The target was the Thoeris protein ThsB, a TIR-like domain-containing protein from Desulfobacula.

Target sequence: MFKILFYCSQELNGSFTELRKIVEKEISSDHIDIIKKFHTLSKKLKDVNNQYNIAILTACNMEELNCLHAWKDCLIHMDIILIVPKNDKKALIYGRELYPRYITEIGRNYGYLNHILHNLIQRSKTREI

Starting minibinder sequence: MKEELKKALRQIAKEKGISKKDKEKFLKKLDKAKDGFELFDVMKFFLRKFHVSLEQYGSALYFYMMKLNQ

In silico complex, binder last:
């Protein structure tokens, strides 16, 4: 059974609530691992038996984004949705090096996120035969 | 859309000195790709394998790749 890796630091609780509603609209919470601490994320990514097909990743600053880049070899096999700090062109450019299928900013309109997430979930369900 | 990705792949292979064997392998993978999601993945793994920075090849390539997910 595939899983969605949903990483959102505790500093982004307002955005987390909105993002969580979008994800739970598309799929049961049984498919979602919610992670708020980076060390927990590291443990999940090290697990060779993890079933993550989709990663929804937030970075509230460049330091968090750097931490995510340290795991890019594990993340490259997942479909990545990346949310970066608002009005931070450096974070957008740097975030592109994780090859996200979709990248946006904290606090933006998440309407297109719903569309891309729907398509990625349907692709993951098709592969789960 | 495949032809523009193939053009970019050939240009990168020439500039980075990537072998003809590897270039043709990834060109065949682009030809076999069934949709934009698969095209995105072929380019992602190509750029990653040969350590090609998107910053060096500009936002145009990344912007083009993002359209593949629509």
């Amino acid at each position: 059974m595939f899983k969605i890796l949903f990483y959102c630091s505790q500093e982004l609780n307002g955005s987390f609530t909105e993002l969580r509603k979008i994800v739970e609209k598309e799929i049961s919470s049984d498919h979602i691992d919610i992670i708020k601490k980076f060390h927990t994320l590291s443990k999940k990514l090290k697990d060779v038996n993890n079933q993550y097909n989709i990663a929804i990743l937030t970075a509230c600053n460049m330091e968090e984004l750097n931490c995510l880049h340290a795991w890019k070899d594990c993340l490259i096999h997942m479909d990545i949705i990346l949310i970066v700090p608002k009005n931070d062109k450096k974070a957008l450019i740097y975030g592109r090096e994780l090859y996200p299928r979709y990248i946006t900013e904290i606090g933006r309109n998440y309407g297109y996120l719903n569309h891309i997430l729907h398509n990625l979930i349907q692709r993951s369900k098709t592969r789960e035969i | 859309m495949k032809e523009e990705l193939k053009k970019a792949l050939r240009q990168i292979a020439k500039e980075k000195g990537i072998s003809k064997k590897d270039k043709e392998k990834f060109l065949k993978k682009l030809d076999k790709a069934k949709d934009g999601f698969e095209l995105f993945d072929v380019m992602k793994f190509f750029l990653r394998k040969f350590h090609v920075s998107l910053e060096q090849y500009g936002s145009a390539l990344y912007f083009y790749m993002m359209k593949l997910n629509q």

All structures and binding effects described here were predicted by computation, and none was measured.

## Round 1

Substituting binder Lys44 to Tyr, Tyr62 to Gln and Met66 to Phe in the starting design was expected to reduce affinity greatly. Lys44 in helix 3 had hydrogen-bonded to the backbone of target Ile76, while Tyr62 and Met66 in helix 4 had contacted target Arg96, Pro100, Arg101 and Tyr102. The variant could not be placed reliably, and the three effects could not be separated.

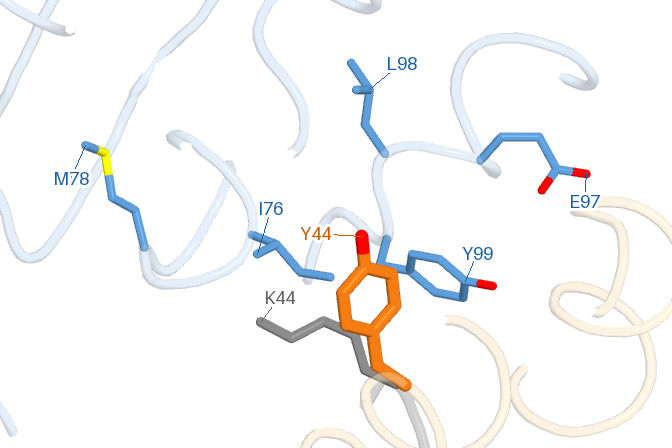
Binder Lys44 to Tyr, overlaid on the earlier pose near target Ile76 and Tyr99, with the old side chain gray, the new one orange and target residues blue. Throughout, dashed lines are the polar contacts of just the one model drawn; only those that persist from model to model count as bonds in the text.

## Round 2

The binder loop substitution Leu54 to Pro was expected to reduce affinity. Leucine had rested against target Arg96 and Tyr99 and formed a backbone hydrogen bond with Glu97. Proline retained only the Tyr99 contact, and neighboring binder Glu55 also lost its backbone bond to Glu97. Proline lacks an amide hydrogen and restricts the backbone, which probably suited this loop poorly.

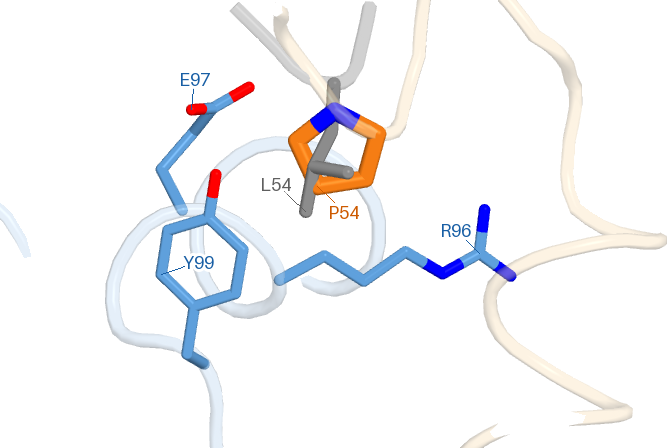
Binder Leu54 to Pro, with target Arg96, Glu97 and Tyr99.

## Round 3

A large reduction in affinity was expected from binder Asp41 to Leu. This helix 3 aspartate had formed a salt bridge with target Arg101, despite lying near the like charge of target Asp79. With leucine, no dependable complex was obtained, suggesting that pairing with the arginine mattered more than relieving the repulsion.

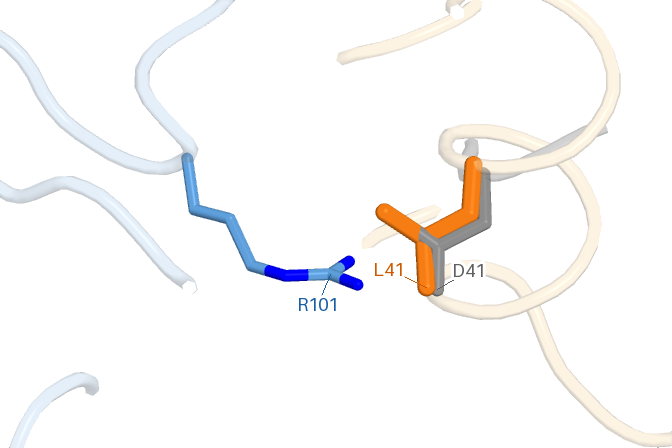
Binder Asp41 to Leu, overlaid on the earlier pose beside target Arg101.

## Round 4

Binder Phe40 to Arg, also in helix 3, was expected to reduce affinity sharply. The phenyl ring had lain against target Tyr99 and Arg101, whereas the variant's position was uncertain. Removing an aromatic surface and introducing a positive charge near Arg101 may both have contributed.

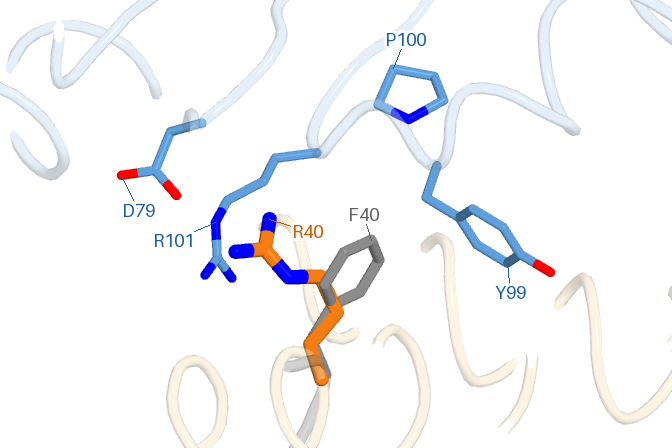
Binder Phe40 to Arg, overlaid on the earlier pose near target Asp79, Tyr99, Pro100 and Arg101.

## Round 5

Binder Leu54 to Phe was expected to enhance affinity, and the variant became the baseline. Phenylalanine preserved the contacts with target Arg96 and Tyr99 and the backbone bond to Glu97, and it added packing against Glu97. The broader ring probably covered this patch more fully, outweighing the loss of the backbone bond from binder Glu55 to Glu97.

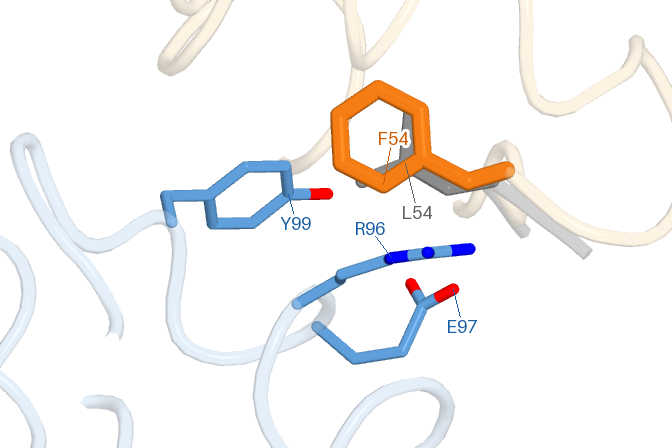
Binder Leu54 to Phe, with target Arg96, Glu97 and Tyr99.

## Round 6

Changing binder Tyr62 to Ile was expected to reduce affinity. Both side chains contacted target Arg96 from helix 4. Elsewhere, some packing was gained, but binder Phe45 parted from target Ile76 and His77, and binder Ser53 lost its hydrogen bond to target Glu97. The shorter, branched side chain may have altered how the binder sat.

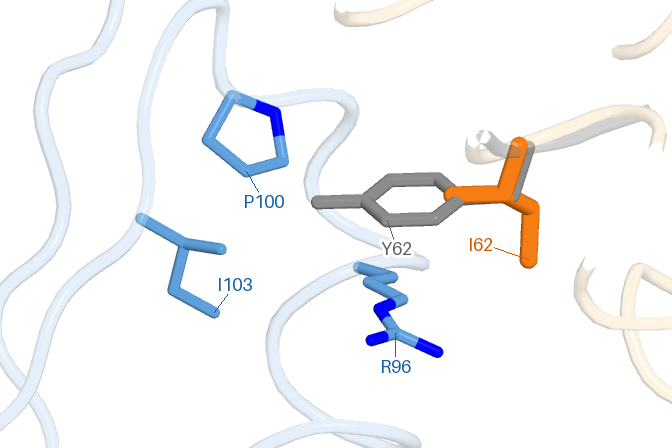
Binder Tyr62 to Ile, with target Arg96, Pro100 and Ile103.

## Round 7

Together, binder Phe37 to Asp, Lys44 to Arg and Arg48 to His were expected to reduce affinity greatly. Phe37 had been surrounded by target Arg101, Ile116, Leu120 and Arg123. Farther along helix 3, Lys44 and Arg48 had contacted target Ile76 and Tyr99, and Arg48 had formed a salt bridge with Asp73. No trustworthy arrangement emerged, and any of the substitutions could have been responsible.

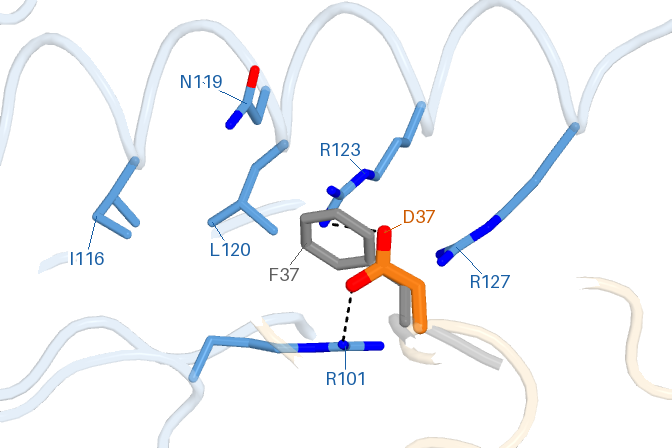
Binder Phe37 to Asp, with target Arg101, Ile116, Leu120 and Arg123.

## Round 8

On its own, binder Lys44 to Tyr was expected to reduce affinity markedly. Lysine had extended along target Ile76 and Tyr99 and hydrogen-bonded to the Ile76 backbone. The variant had no reliable binding mode, perhaps because a rigid ring could not reproduce that slender, flexible reach. This substitution might therefore have been sufficient to explain round 1.

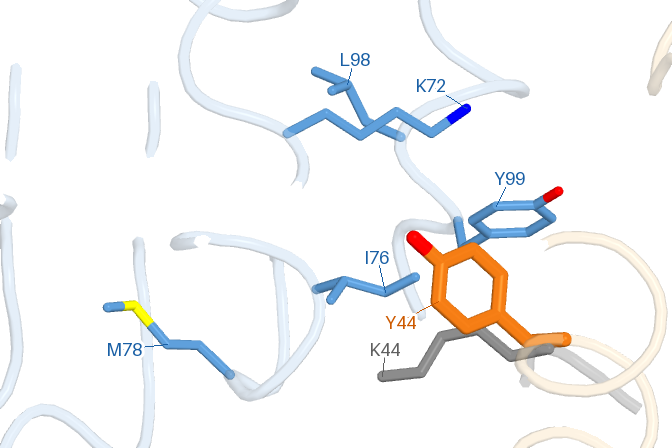
Binder Lys44 to Tyr, overlaid on the earlier pose near target Lys72, Ile76 and Tyr99.

## Round 9

For binder Phe37 to Asp, Phe45 to Asp and Met66 to Ile, the expected reduction in affinity was large. Phe37 had covered the target patch around Leu120, Phe45 had contacted target Ile76 and His77, and Met66 had contacted target Arg101 and Tyr102. The complex became poorly defined. Placing carboxylates against partly nonpolar surfaces was a plausible cause, although no substitution was isolated.

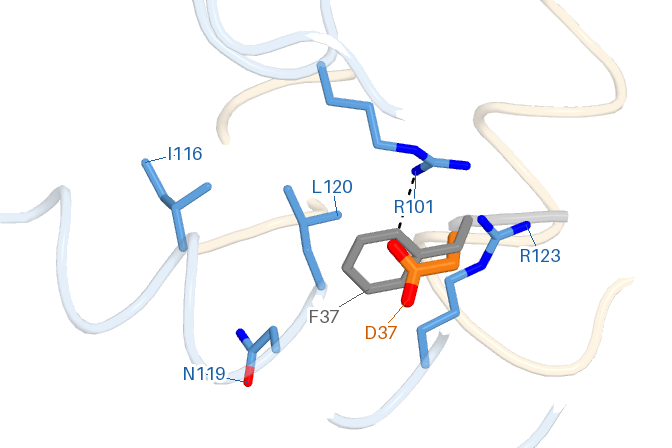
Binder Phe37 to Asp, shown with target Arg101, Asn119, Leu120 and Arg123.

## Round 10

Binder Leu47 to Phe was expected to reduce affinity greatly. Either residue contacted target Tyr99 from helix 3. Binder Tyr62 gained contacts with target Pro100, but binder Phe40, Phe45 and Met66 separated from target Tyr99, Ile76 and Arg101, respectively. The ring may have crowded its neighbors, though the contacts did not fully explain the size of the effect.

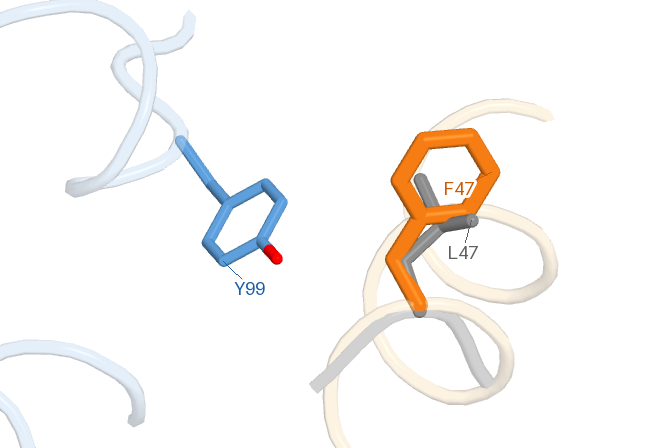
Binder Leu47 to Phe, with target Tyr99.

## Round 11

Combining binder Phe37 to Asp, Phe54 to Leu and Tyr62 to Gln was expected to reduce affinity severely. These substitutions removed aromatic rings from the target's Leu120 patch and from the stretch around Arg96, and the binder could no longer be positioned with confidence. The return to Leu54 undid round 5, but the individual contributions were unresolved.

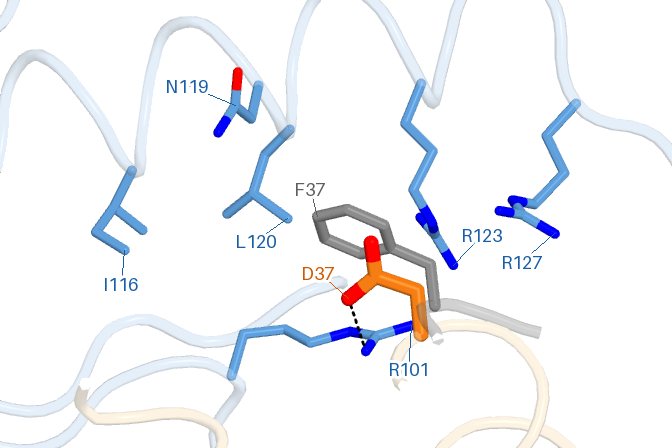
Binder Phe37 to Asp, among target Arg101, Ile116, Leu120, Arg123 and Arg127.

## Round 12

Binder Arg48 to Tyr, Phe63 to Tyr and Met66 to Ala were jointly expected to enhance affinity, and all three entered the baseline. Tyr48 kept the packing against target Lys72, Ile76 and Tyr99, exchanged the Asp73 salt bridge for a hydrogen bond, and removed a positive charge beside Lys72. In helix 4, Tyr63 hydrogen-bonded to target Arg96, which phenylalanine had only grazed, while Ala66 gave up most of methionine's contact with target Arg101 and Tyr102.

Binder Val52 also gained a backbone bond to target Tyr99, and binder Tyr62 engaged target Pro100, although binder Phe40 left Tyr99. Charge relief and the new hydrogen bonds may have helped, but no single substitution could be credited.

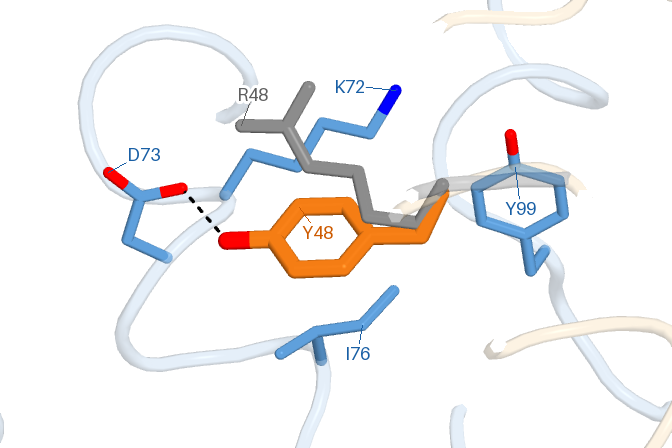
Binder Arg48 to Tyr, with target Lys72, Asp73, Ile76 and Tyr99.

## Round 13

Affinity was expected to be greatly reduced by binder Lys44 to Val. Valine is short and has no side-chain donor to replace lysine's bond to the backbone of target Ile76, and the variant's placement was unreliable. With round 8, this suggested that the position needed lysine's reach and amino group, beyond simple hydrophobic contact.

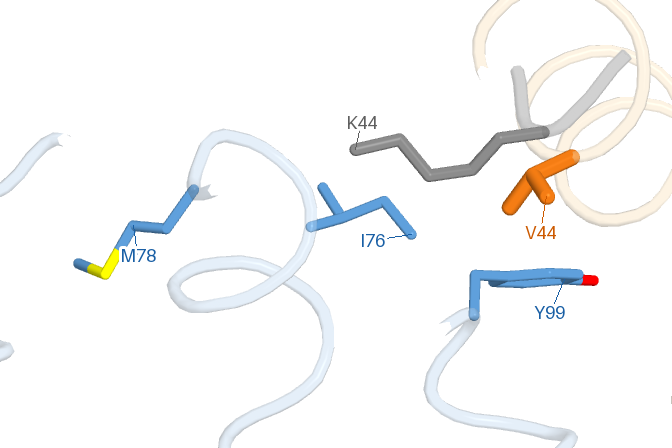
Binder Lys44 to Val, overlaid on the earlier pose near target Ile76, Met78 and Tyr99.

## Round 14

Binder Leu47 to Tyr was expected to reduce affinity. Contact with target Tyr99 persisted, and binder Tyr48 gained packing against target Asp73. However, binder Tyr62 no longer rested on target Pro100, and binder Tyr63 lost its bond to target Arg96. As in round 10, an aromatic ring here appeared to unsettle other contacts.

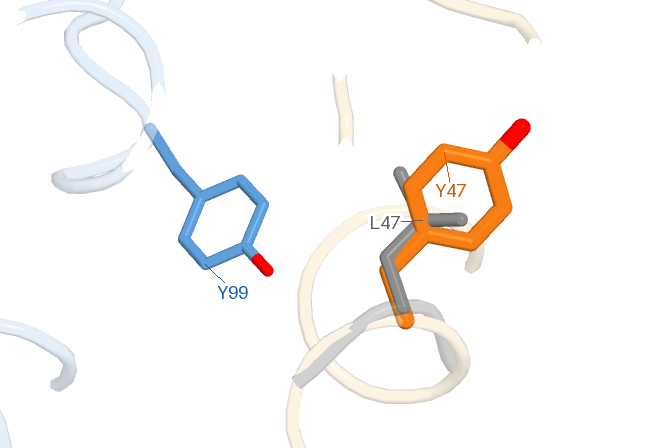
Binder Leu47 to Tyr, with target Tyr99.

## Round 15

The set of binder Asp41 to Ser, Ser59 to Ala and Tyr62 to Arg was expected to reduce affinity greatly. In the baseline, Asp41 had paired with target Arg101 and Arg123, Ser59 had brushed target Arg96, and Tyr62 had contacted target Arg96, Pro100 and Ile103. The binder shifted, and none of the new residues kept a consistent contact. Losing an acid and adding a base opposite these arginines probably worked against the original arrangement.

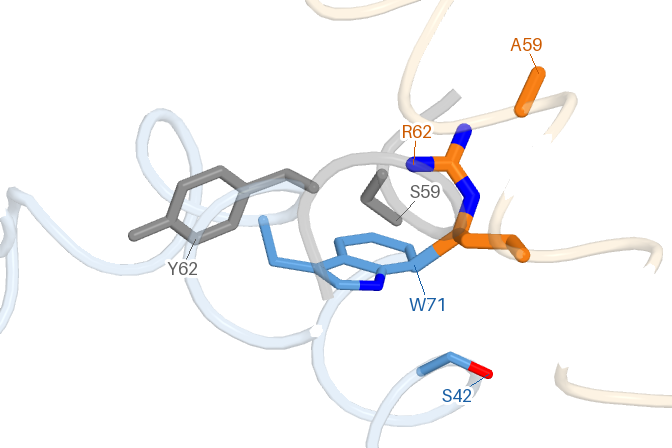
Binder Tyr62 to Arg and Ser59 to Ala, with the old binder overlaid on the new pose, and target Ser42 and Trp71.

## Round 16

Binder Gln70 to Leu was expected to leave affinity essentially unchanged, and it was not retained. The terminal glutamine had contacted target Tyr112, whereas leucine only skimmed target His115 and Ile116. Binder Tyr63 gained packing against target Arg96. The chain end seemed to contribute little with either residue.

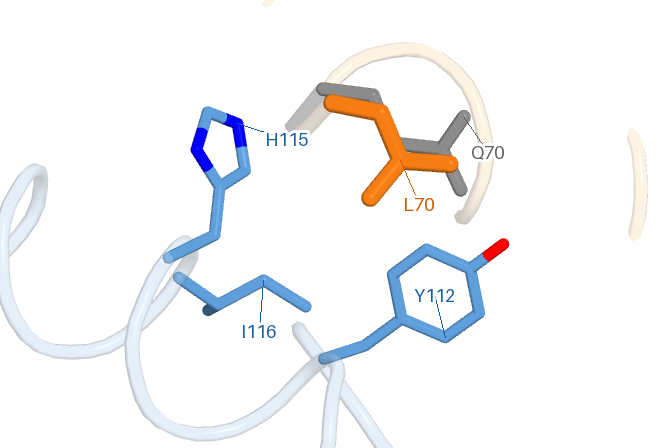
Binder Gln70 to Leu, with target Tyr112, His115 and Ile116.

## Round 17

Reduced affinity was expected for binder Phe37 to Gln. Glutamine kept the backbone bond to target Arg101 and hydrogen-bonded to Arg123, but lost the ring's packing against Arg101, Asn119 and Leu120. The salt bridge from binder Asp35 to Arg123 also disappeared, as did contacts between binder Tyr62 and target Pro100. The added polar bond apparently could not replace broad aromatic coverage.

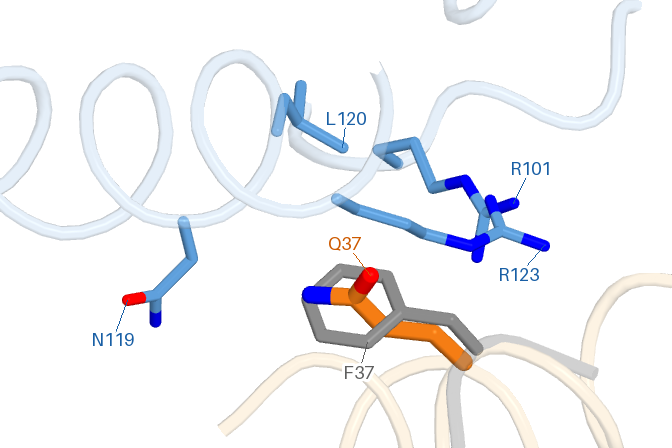
Binder Phe37 to Gln, with target Arg101, Asn119, Leu120 and Arg123.

## Round 18

Binder Phe37 to Tyr, Phe40 to Trp and Tyr48 to Val were together expected to reduce affinity. Tyr37 kept the earlier contacts and added a hydrogen bond to target Asn119, while Trp40 extended beyond target Arg101 to Tyr99 and Pro100. Val48 still contacted target Ile76 and Tyr99 but lost Lys72 and the Asp73 bond, and binder Phe45 left Ile76. These losses may have outweighed the gains, although the larger rings could also have carried a cost.

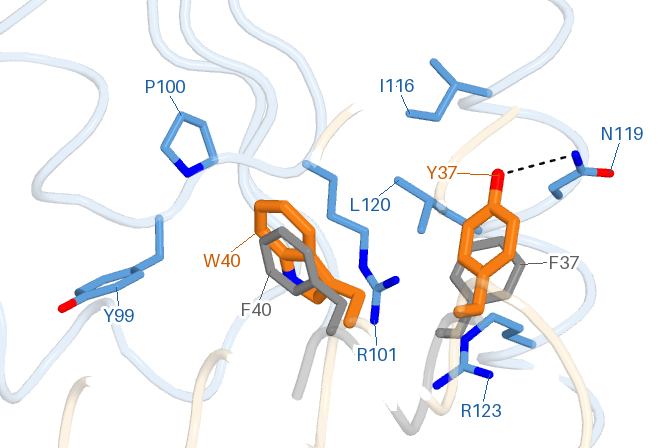
Binder Phe37 to Tyr and Phe40 to Trp, with target Tyr99, Pro100, Arg101, Asn119 and Leu120.

## Round 19

Binder Phe54 to Asn was expected to reduce affinity. Asparagine kept the backbone bond and packing with target Glu97 but no longer reached Arg96 or Tyr99. Binder Ser53 lost its bond to Glu97, and binder Tyr62 lost target Pro100. With rounds 2 and 5, this pointed to a need for a large nonpolar side chain.

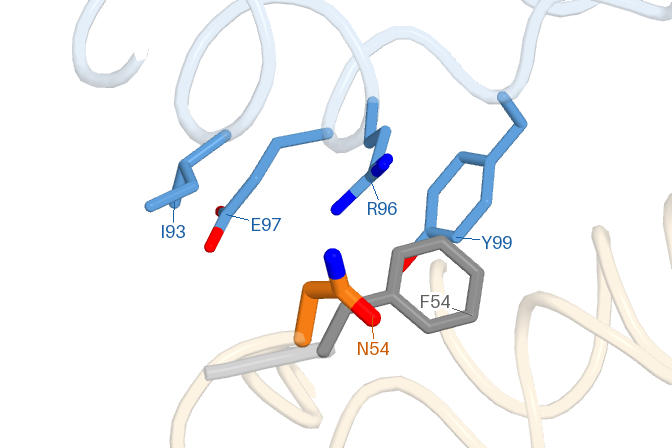
Binder Phe54 to Asn, with target Ile93, Arg96, Glu97 and Tyr99.

## Final design and interface requirements

The best design was the round 12 baseline, carrying binder Leu54 to Phe, Arg48 to Tyr, Phe63 to Tyr and Met66 to Ala. Its interface was predicted with confidence, and the substitutions together were expected to enhance affinity greatly over the starting design.

Final sequence: MKEELKKALRQIAKEKGISKKDKEKFLKKLDKAKDGFELFDVMKFFLYKFHVSFEQYGSALYYYMAKLNQ

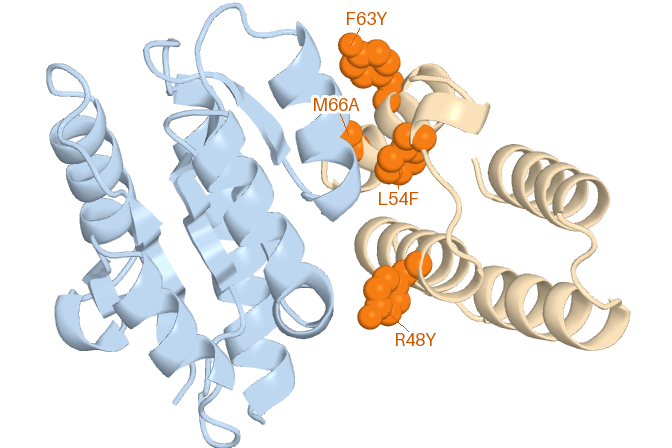
The final complex, with the target pale blue, the binder pale orange and side chains differing from the start as orange spheres.

In binder helix 3, the predictions favored aromatic Phe37 against target Leu120 and Arg123, Phe40 against target Arg101, and acidic Asp41 paired with those arginines. They also favored long, flexible Lys44 reaching the backbone of target Ile76 and aliphatic Leu47 beside target Tyr99. Beyond that helix, they favored binder Phe54 spanning target Arg96, Glu97 and Tyr99, and binder Tyr62 near target Arg96 and Pro100. Binder Tyr48, Tyr63 and Ala66 were supported only as a set, with the tyrosines hydrogen-bonding to target Asp73 and Arg96.

The predictions disfavored replacing the binder's Phe37, Phe40 or Phe54 with polar or charged residues, removing the acid at 41, or replacing Lys44. They also argued against aromatic rings at 47, proline at 54 and isoleucine at 62.